# Designing a minibinder against a DUF6171 family protein

A phenylalanine, sitting in a loop directly after a Cys-Gly-Cys stretch, was the most distinctive residue of this site. The target was a DUF6171 family protein from Eubacteriales, or possibly one domain of it, and the binder was a 93-residue helical minibinder.

Target sequence: MKYICKRCMVFQEDEAELLPKIQSYIDTLDNSIKVHETIYQERLQHCENCSDLINGICKHCGCFVLVRAIKRKLHCPHPKLPKW

Starting binder: SKEEVKDFFDTIVNIFKNFKKWFVDEKDRKIKKLKKIAKSLFRRLPSQALEILKSGDDDIDEEALEKFMKDMREFMKVLRKAYLLMLENELKN

Every structure here was modelled, and every effect on binding came from a computed interface score rather than an experiment. Each candidate was compared with the parent sequence, meaning the best design up to that point. The starting binder had no reliably predicted position on the target.

## 1. Phe8Leu and Lys17Asn

With Phe8Leu and Lys17Asn in the binder's first helix, the candidate ranked about level with the parent sequence. Leu8 only grazed the target's Ile54 and Asn55, and Asn17 found no consistent partner, so neither offered much of a foothold. The starting binder remained the parent.

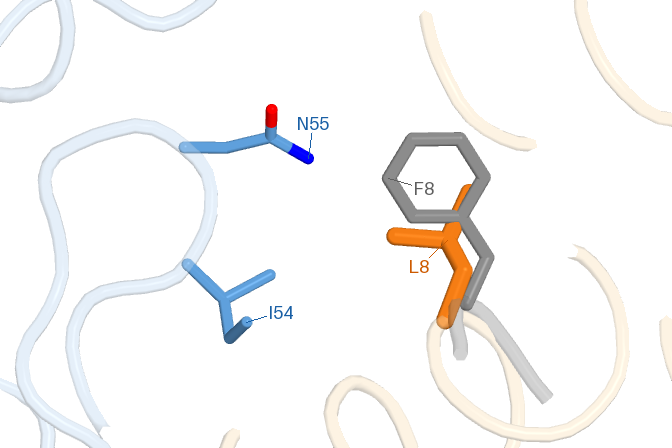
Phe8Leu in an overlay near target Ile54 and Asn55, with the old side chain gray, the new one orange and target residues blue. Dashes in these pictures mark polar contacts in a single prediction; some don't hold up in repeat predictions, and the text doesn't count them.

## 2. Leu87Val and Glu90Asp

Leu87Val and Glu90Asp, both in the third helix, ranked lower. Each shortened a side chain while preserving its character, hydrophobic at 87 and acidic at 90. Reduced reach may have mattered, but neither design docked convincingly enough to tell. The pair was dropped.

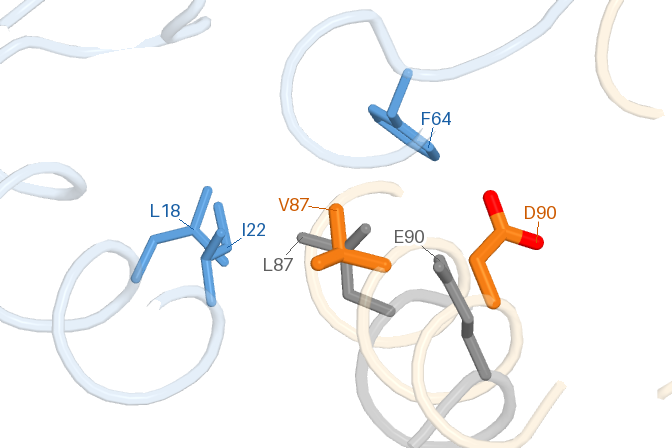
Leu87Val and Glu90Asp in an overlay with target Leu18, Ile22 and Phe64.

## 3. Tyr83Ser and Leu84Phe

The combination of Tyr83Ser and Leu84Phe was inferior by the score. It removed an aromatic ring from one third-helix position and added one next door. The binding geometry stayed uncertain, leaving no contacts to explain the result, and neither substitution was kept.

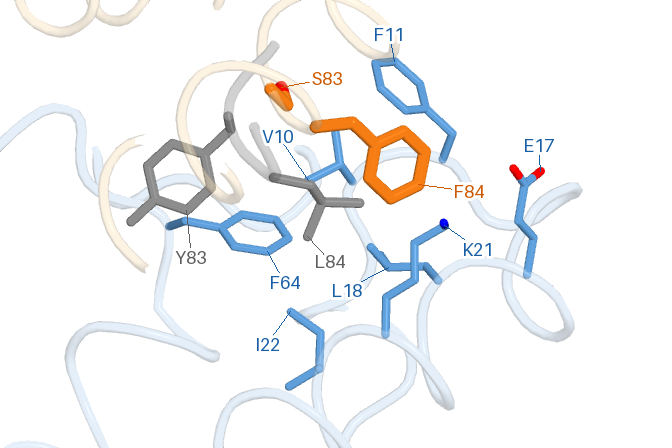
Tyr83Ser and Leu84Phe, with target residues including Phe11, Leu18, Ile22 and Phe64.

## 4. Arg73Leu and Leu84Ile

Arg73Leu together with Leu84Ile left predicted affinity essentially unchanged. Ile84 rested against the target's Leu18 and Lys21, while Leu73 brushed the target's Phe11 and Asn55. These were plausible places for hydrophobic side chains, but they brought no clear gain, and the parent sequence stood.

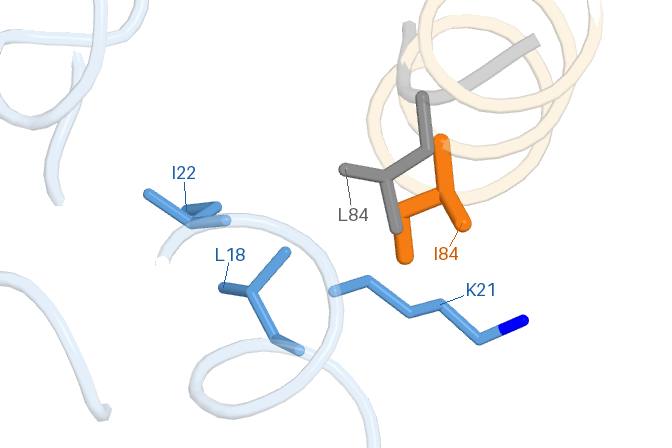
Leu84Ile beside target Leu18, Lys21 and Ile22.

## 5. Tyr83Glu and Glu90Asn

Tyr83Glu and Glu90Asn were predicted to weaken binding. In effect, a negative charge moved two turns back along the third helix, displacing an aromatic ring. No dependable model of the complex emerged, so the cause was unclear. Both were discarded.

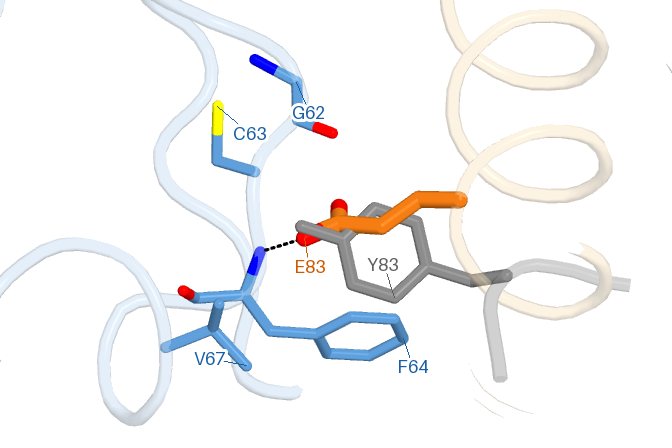
Tyr83Glu with target Gly62, Cys63, Phe64 and Val67.

## 6. Thr11Ala, Trp22Phe, Arg73Gln and Lys77Arg

A candidate carrying Thr11Ala, Trp22Phe, Arg73Gln and Lys77Arg ranked higher. Where the parent had no settled placement, this design engaged the target with two helices. From the first, Ala11 fitted against target Ile54 and Lys59, and Phe22 lay on target Gly62 and Cys63. From the third, Gln73 and Arg77 both contacted target Phe11, and Arg77 formed a salt bridge with target Glu13.

Glycine leaves backbone exposed for a ring to cover, and arginine can lie against an aromatic ring while pairing with an acid. Either feature could have helped, but the credit could not be divided. All four substitutions entered the new parent sequence.

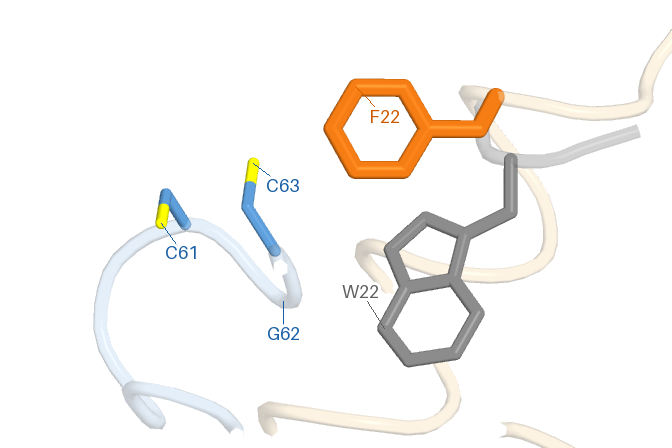
Trp22Phe in an overlay with target Cys61, Gly62 and Cys63.

## 7. Ile12Tyr and Glu90Lys

Predicted affinity decreased with Ile12Tyr and Glu90Lys. In the parent, Ile12 had no regular target contact, whereas Glu90 leaned on target Tyr25 and hydrogen-bonded to it. Lysine cannot accept a hydrogen bond as glutamate does, which may have contributed, although the bulkier Tyr12 could also have interfered. The candidate no longer docked reliably and was set aside.

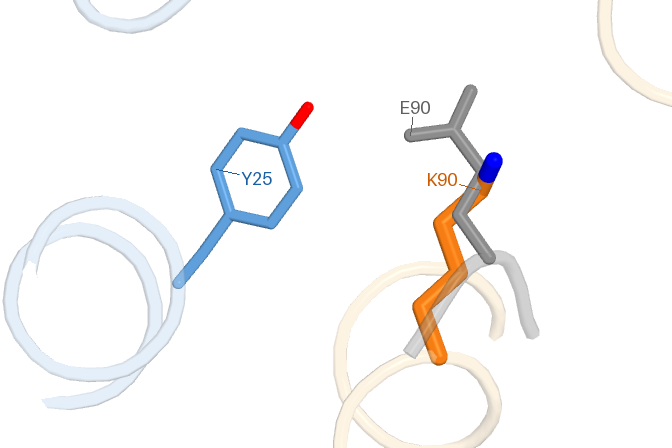
Glu90Lys next to target Tyr25.

## 8. Tyr83Leu

Tyr83Leu, on its own, ranked far higher. Tyr83 had pressed against target Cys63 and Phe64, while Leu83 touched only Phe64. Around it the interface grew: the binder's Leu84 and Leu87 now also reached Phe64, and its Asn18 settled onto target Gly62.

The likely reading was that tyrosine had been too bulky, and that a smaller hydrophobic side chain let both helices seat more closely. A residue could therefore improve the design while touching less of the target itself. Leu83 was carried forward.

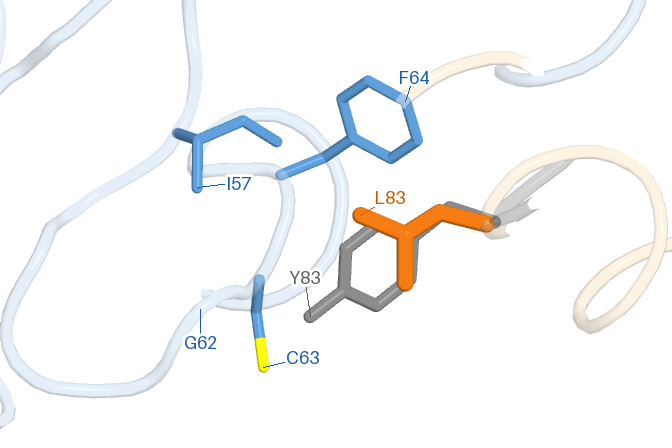
Tyr83Leu among target Ile57, Gly62, Cys63 and Phe64.

## 9. Gln73Lys

The single substitution Gln73Lys ranked worse. Lysine contacted target Phe11 just as glutamine had, but over on the first helix, the binder's Asn18 lost its packing against target Gly62. A positive charge near the binder's own Arg77 may have shifted the fit, though the local contacts did not explain the decline. Gln73 stayed.

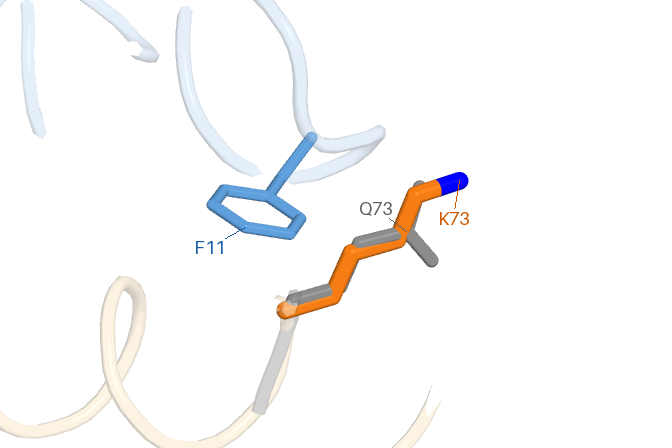
Gln73Lys beside target Phe11.

## 10. Glu88Trp and Glu90Tyr

Glu88Trp with Glu90Tyr was predicted to weaken binding greatly. The parent's Glu88 had packed against target Lys21 and formed a salt bridge with it, and Glu90 had hydrogen-bonded to target Tyr25. After the change, the complex could not be modelled with confidence. Large aromatics were probably poor replacements for these polar pairings, though the two effects were not separated. The parent sequence was retained.

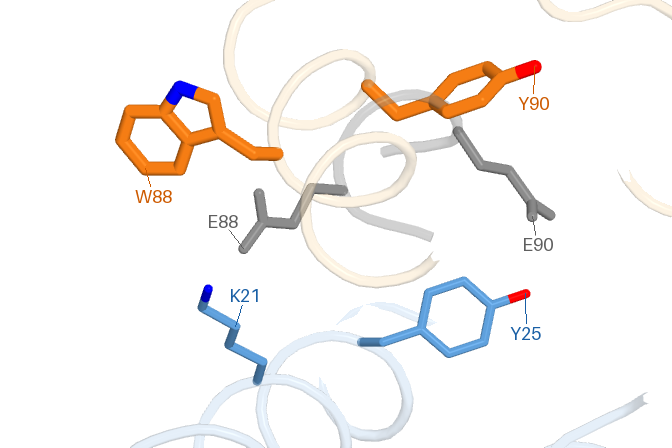
Glu88Trp and Glu90Tyr in an overlay with target Lys21 and Tyr25.

## 11. Leu83Trp and Glu88Asp

Leu83Trp and Glu88Asp produced a candidate that was far inferior by the score. Trp83 touched more than leucine had, covering target Gly62, Cys63 and Phe64 and hydrogen-bonding to the Gly62 backbone. The shorter Asp88 lost the salt bridge to target Lys21 and hardly reached that residue.

New contacts appeared elsewhere, including a salt bridge from binder Glu90 to target Lys71. However, the binder's Asn18 and Phe22 came away from target Gly62, and its Asn14 from target Lys59. This suggested that a large ring at 83 crowded the first helix, although Asp88 may have shared the blame. Neither was adopted.

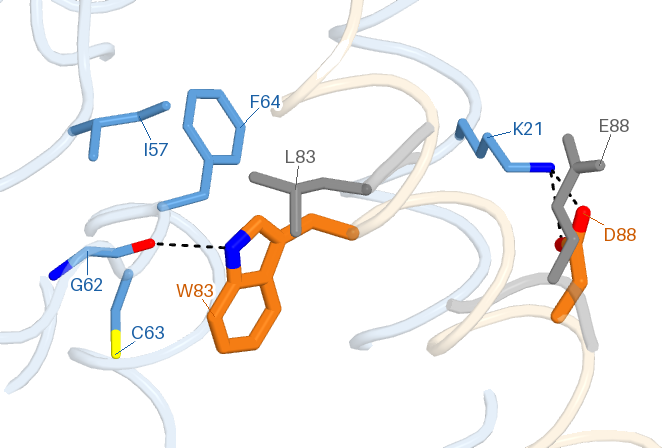
Leu83Trp and Glu88Asp with target Lys21, Ile57, Gly62, Cys63 and Phe64.

## 12. Phe8Leu, Ile12Phe, Arg80Thr and Leu91Ala

Under Phe8Leu, Ile12Phe, Arg80Thr and Leu91Ala, predicted affinity fell sharply. Arg80 had been a hub, lying against target Phe11, Asn55, Ile57 and Phe64, forming a salt bridge with Asp14 and hydrogen-bonding to the Asn55 backbone. Thr80 managed only packing against target Leu18 and Phe64.

Ala91 scarcely reached target Tyr25 and Thr28, where leucine had sat, and positions 8 and 12 lost touch with target Ile54. The binder's Met76 and Arg77 also gave up some packing. Losing the arginine was the most plausible cause, but it was not isolated. The whole set was rejected.

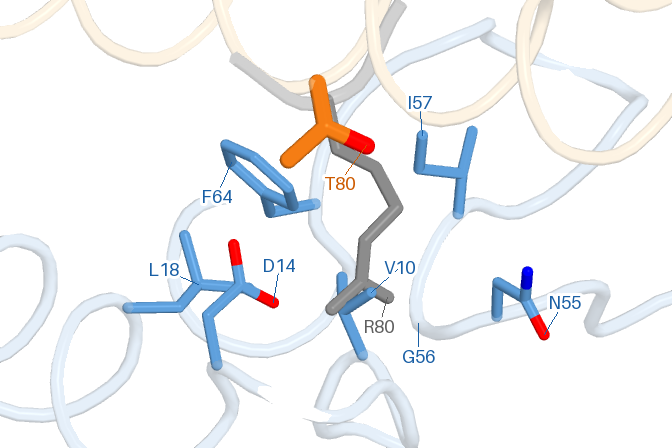
Arg80Thr with target residues including Asp14, Leu18, Asn55, Ile57 and Phe64.

## 13. Phe8Ala and Glu88Tyr

The pairing of Phe8Ala with Glu88Tyr ranked much lower. Ala8 lacked the phenylalanine's contact with target Ile54. Tyr88 still lay against target Lys21, but exchanged the salt bridge for a hydrogen bond to its backbone. The binder's Asn18 and Phe22 also slipped off target Gly62, and its Leu84 off target Ile22. A neutral ring may have suited the lysine less well than an acid, though the change at 8 confounded the comparison. The parent was unchanged.

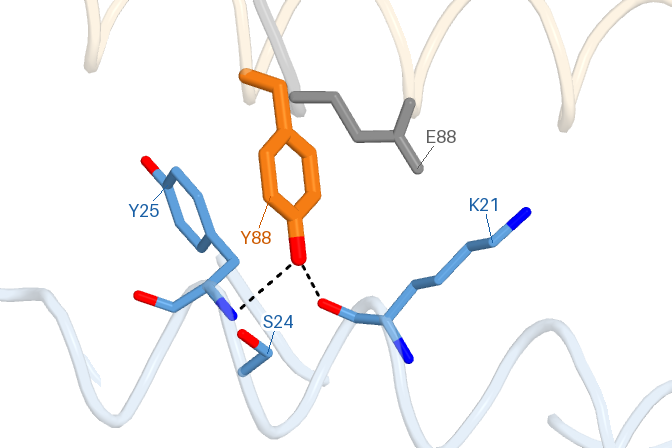
Glu88Tyr near target Lys21, Ser24 and Tyr25.

## 14. Asn18Leu and Glu90Gly

Asn18Leu and Glu90Gly ranked far worse. The binder's Asn18 had hydrogen-bonded to the backbone of target Lys59 while resting on Cys61 and Gly62. A leucine side chain cannot make that bond, and glycine at 90 both removed the partner for target Tyr25 and introduced a poor helix former. Either could explain why the predicted docking became unreliable, and neither was carried on.

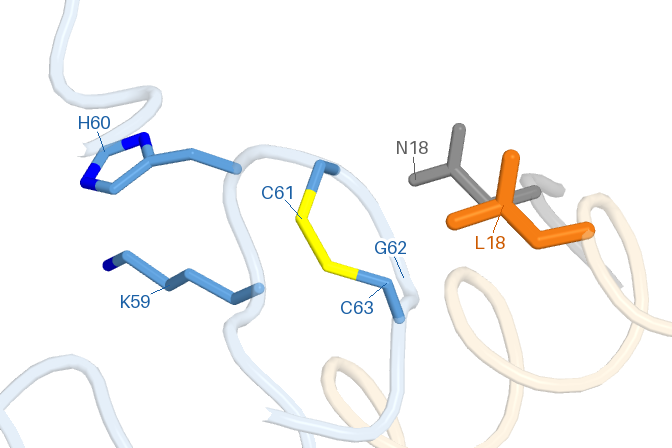
Asn18Leu beside the target loop from Lys59 to Cys63.

## 15. Arg80Lys and Glu90Gly

With Arg80Lys and Glu90Gly, the candidate was inferior by the score. Lys80 retained packing on target Phe11, Ile57 and Phe64, but its salt bridge went to Glu15 instead of Asp14, and the bond to the Asn55 backbone vanished. Gly90 made no lasting contact, and the binder's Leu84 and Leu91 lost some packing.

Lysine preserved the charge but apparently could not reproduce the hydrogen bonding of arginine's broad guanidinium group. The glycine may have contributed too. The parent kept Arg80 and Glu90.

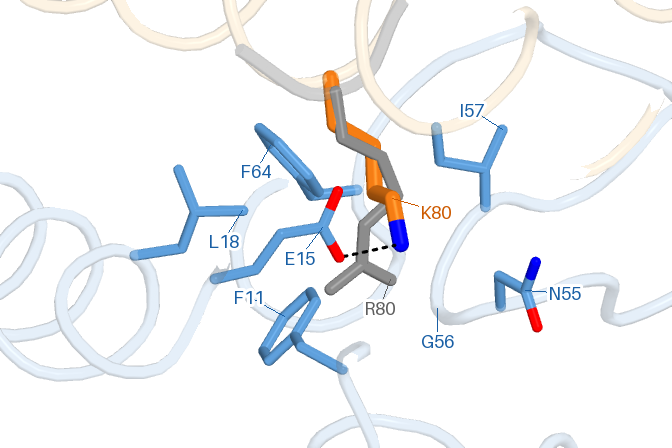
Arg80Lys with target residues including Phe11, Glu15, Asn55, Ile57 and Phe64.

## 16. Asn18His and Asp61Leu

Asn18His and Asp61Leu were predicted to strengthen binding. The binder's His18 hydrogen-bonded to the backbone of target His60, where asparagine had used Lys59, and it extended the packing from Cys61 and Gly62 to include His60. Binder position 61 had no stable target contact before or after.

Histidine offers a flat ring that can also hydrogen-bond, a good match for exposed loop backbone. That made it the likelier contributor, though an indirect effect of Leu61 remained possible. Both joined the parent sequence.

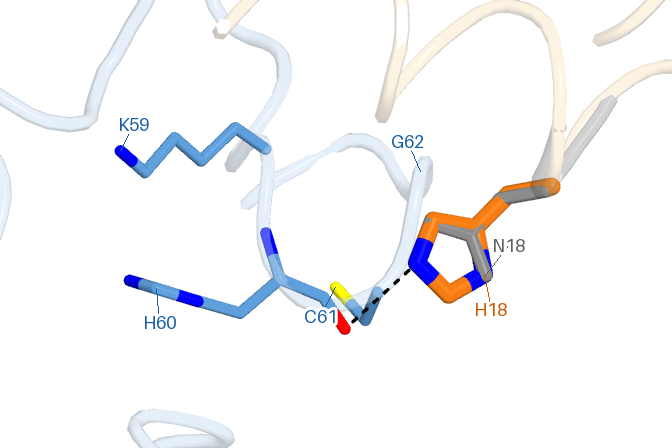
Asn18His against target Lys59, His60, Cys61 and Gly62.

## 17. Phe22Gly

Predicted affinity decreased when Phe22Gly was made alone. The binder's Phe22 had covered target Gly62 and Cys63, and glycine left nothing to maintain that contact. This supported a useful role for the ring, although glycine may also have loosened the first helix. Phe22 was retained.

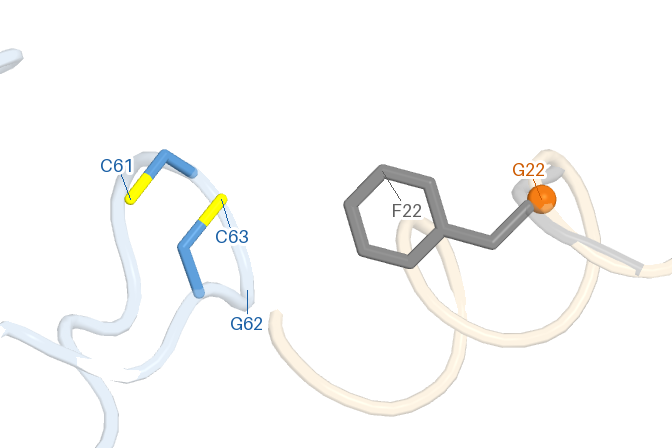
Phe22Gly opposite target Cys61, Gly62 and Cys63.

## 18. Ala11Ser, Phe22Met, Arg80Lys and Glu88Pro

Ala11Ser, Phe22Met, Arg80Lys and Glu88Pro together ranked far below the parent sequence. All four altered interface residues. Ala11 had packed on target Ile54 and Lys59, Phe22 on Gly62 and Cys63, and Glu88 had paired with Lys21. Arg80 had been bonding to target Asp14 and the backbones of Cys8 and Asn55.

Proline was also liable to distort the third helix. With no trustworthy binding arrangement to inspect, no single cause could be assigned, and the candidate was discarded.

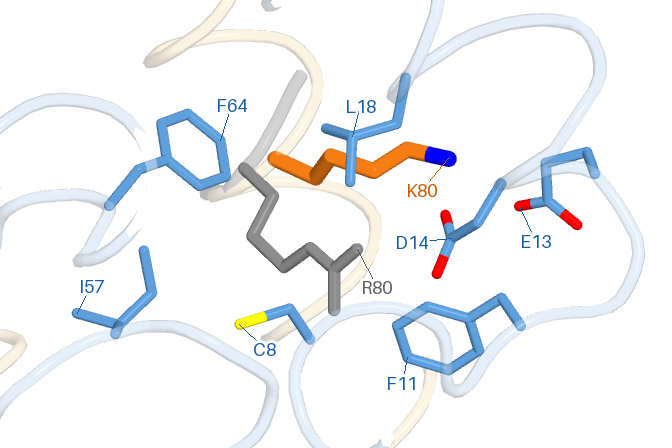
Arg80Lys in an overlay with target residues including Cys8, Phe11, Asp14, Ile57 and Phe64.

## 19. Phe8Ile and Leu84Ala

The candidate with Phe8Ile and Leu84Ala was superior by the score. Ile8 gave up the contact with target Ile54. Leu84 had packed against target Leu18, Lys21, Ile22 and Phe64, whereas Ala84 only skimmed Leu18, Lys21 and Phe64. Farther along, the binder's Leu91 gained contact with target Ser24.

A small, helix-favoring alanine may have let the end of the third helix settle closer. Still, the contacts did not clearly account for the gain, and neither substitution was tested alone. Both were kept.

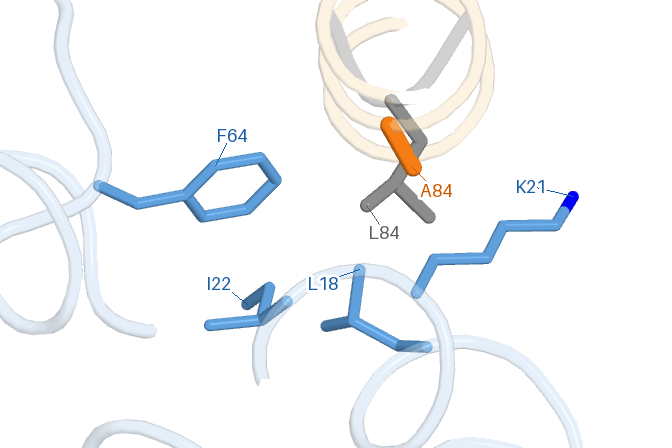
Leu84Ala facing target Leu18, Lys21, Ile22 and Phe64.

## The final design

Candidate 19 was the best overall. It ranked far above the starting binder and had a confidently predicted interface. It carried Phe8Ile, Thr11Ala, Asn18His, Trp22Phe, Asp61Leu, Arg73Gln, Lys77Arg, Tyr83Leu and Leu84Ala.

Final binder: SKEEVKDIFDAIVNIFKHFKKFFVDEKDRKIKKLKKIAKSLFRRLPSQALEILKSGDDDILEEALEKFMKDMQEFMRVLRKALALMLENELKN

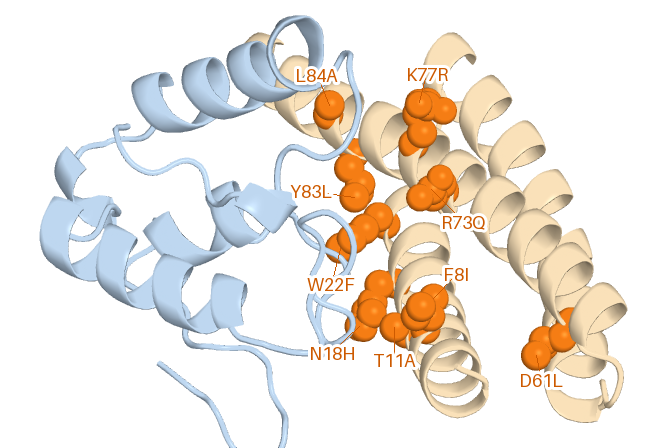
The final complex, with the target pale blue, the binder pale orange and side chains that differ from the start shown as orange spheres.

## What this target wants from a binder

The predictions favored medium-sized hydrophobic side chains around target Phe64. Leucine at binder position 83 gave the clearest isolated gain, and Leu87 spanned target Ile22, Tyr25, Phe64 and Val67. Alanine was enough at 84. Nearby, binder Met76 covered target Ile54, Asn55 and Ile57, while Leu91 rested on target Ser24, Tyr25 and Thr28.

Around that core, the models favored long polar side chains: Arg80 for target Asp14 and nearby backbone, Arg77 for target Glu13 and Phe11, and neutral Gln73 beside Phe11. Glu88 lay against target Lys21, and Glu90 hydrogen-bonded to target Tyr25. On the first helix, the preferred arrangement placed Ala11, Asn14 and Ile15 against the target loop spanning Ile54 to Lys59, with the rings of His18 and Phe22 over target His60 to Cys63.

The predictions argued against large aromatics at 83, lysine at 73 and glycine at 22. Every candidate that replaced Arg80, Glu88 or Glu90 also ranked lower, though always with other substitutions present. Overall, they favored preserving those polar residues and sizing the hydrophobic ones so that both helices could reach the target.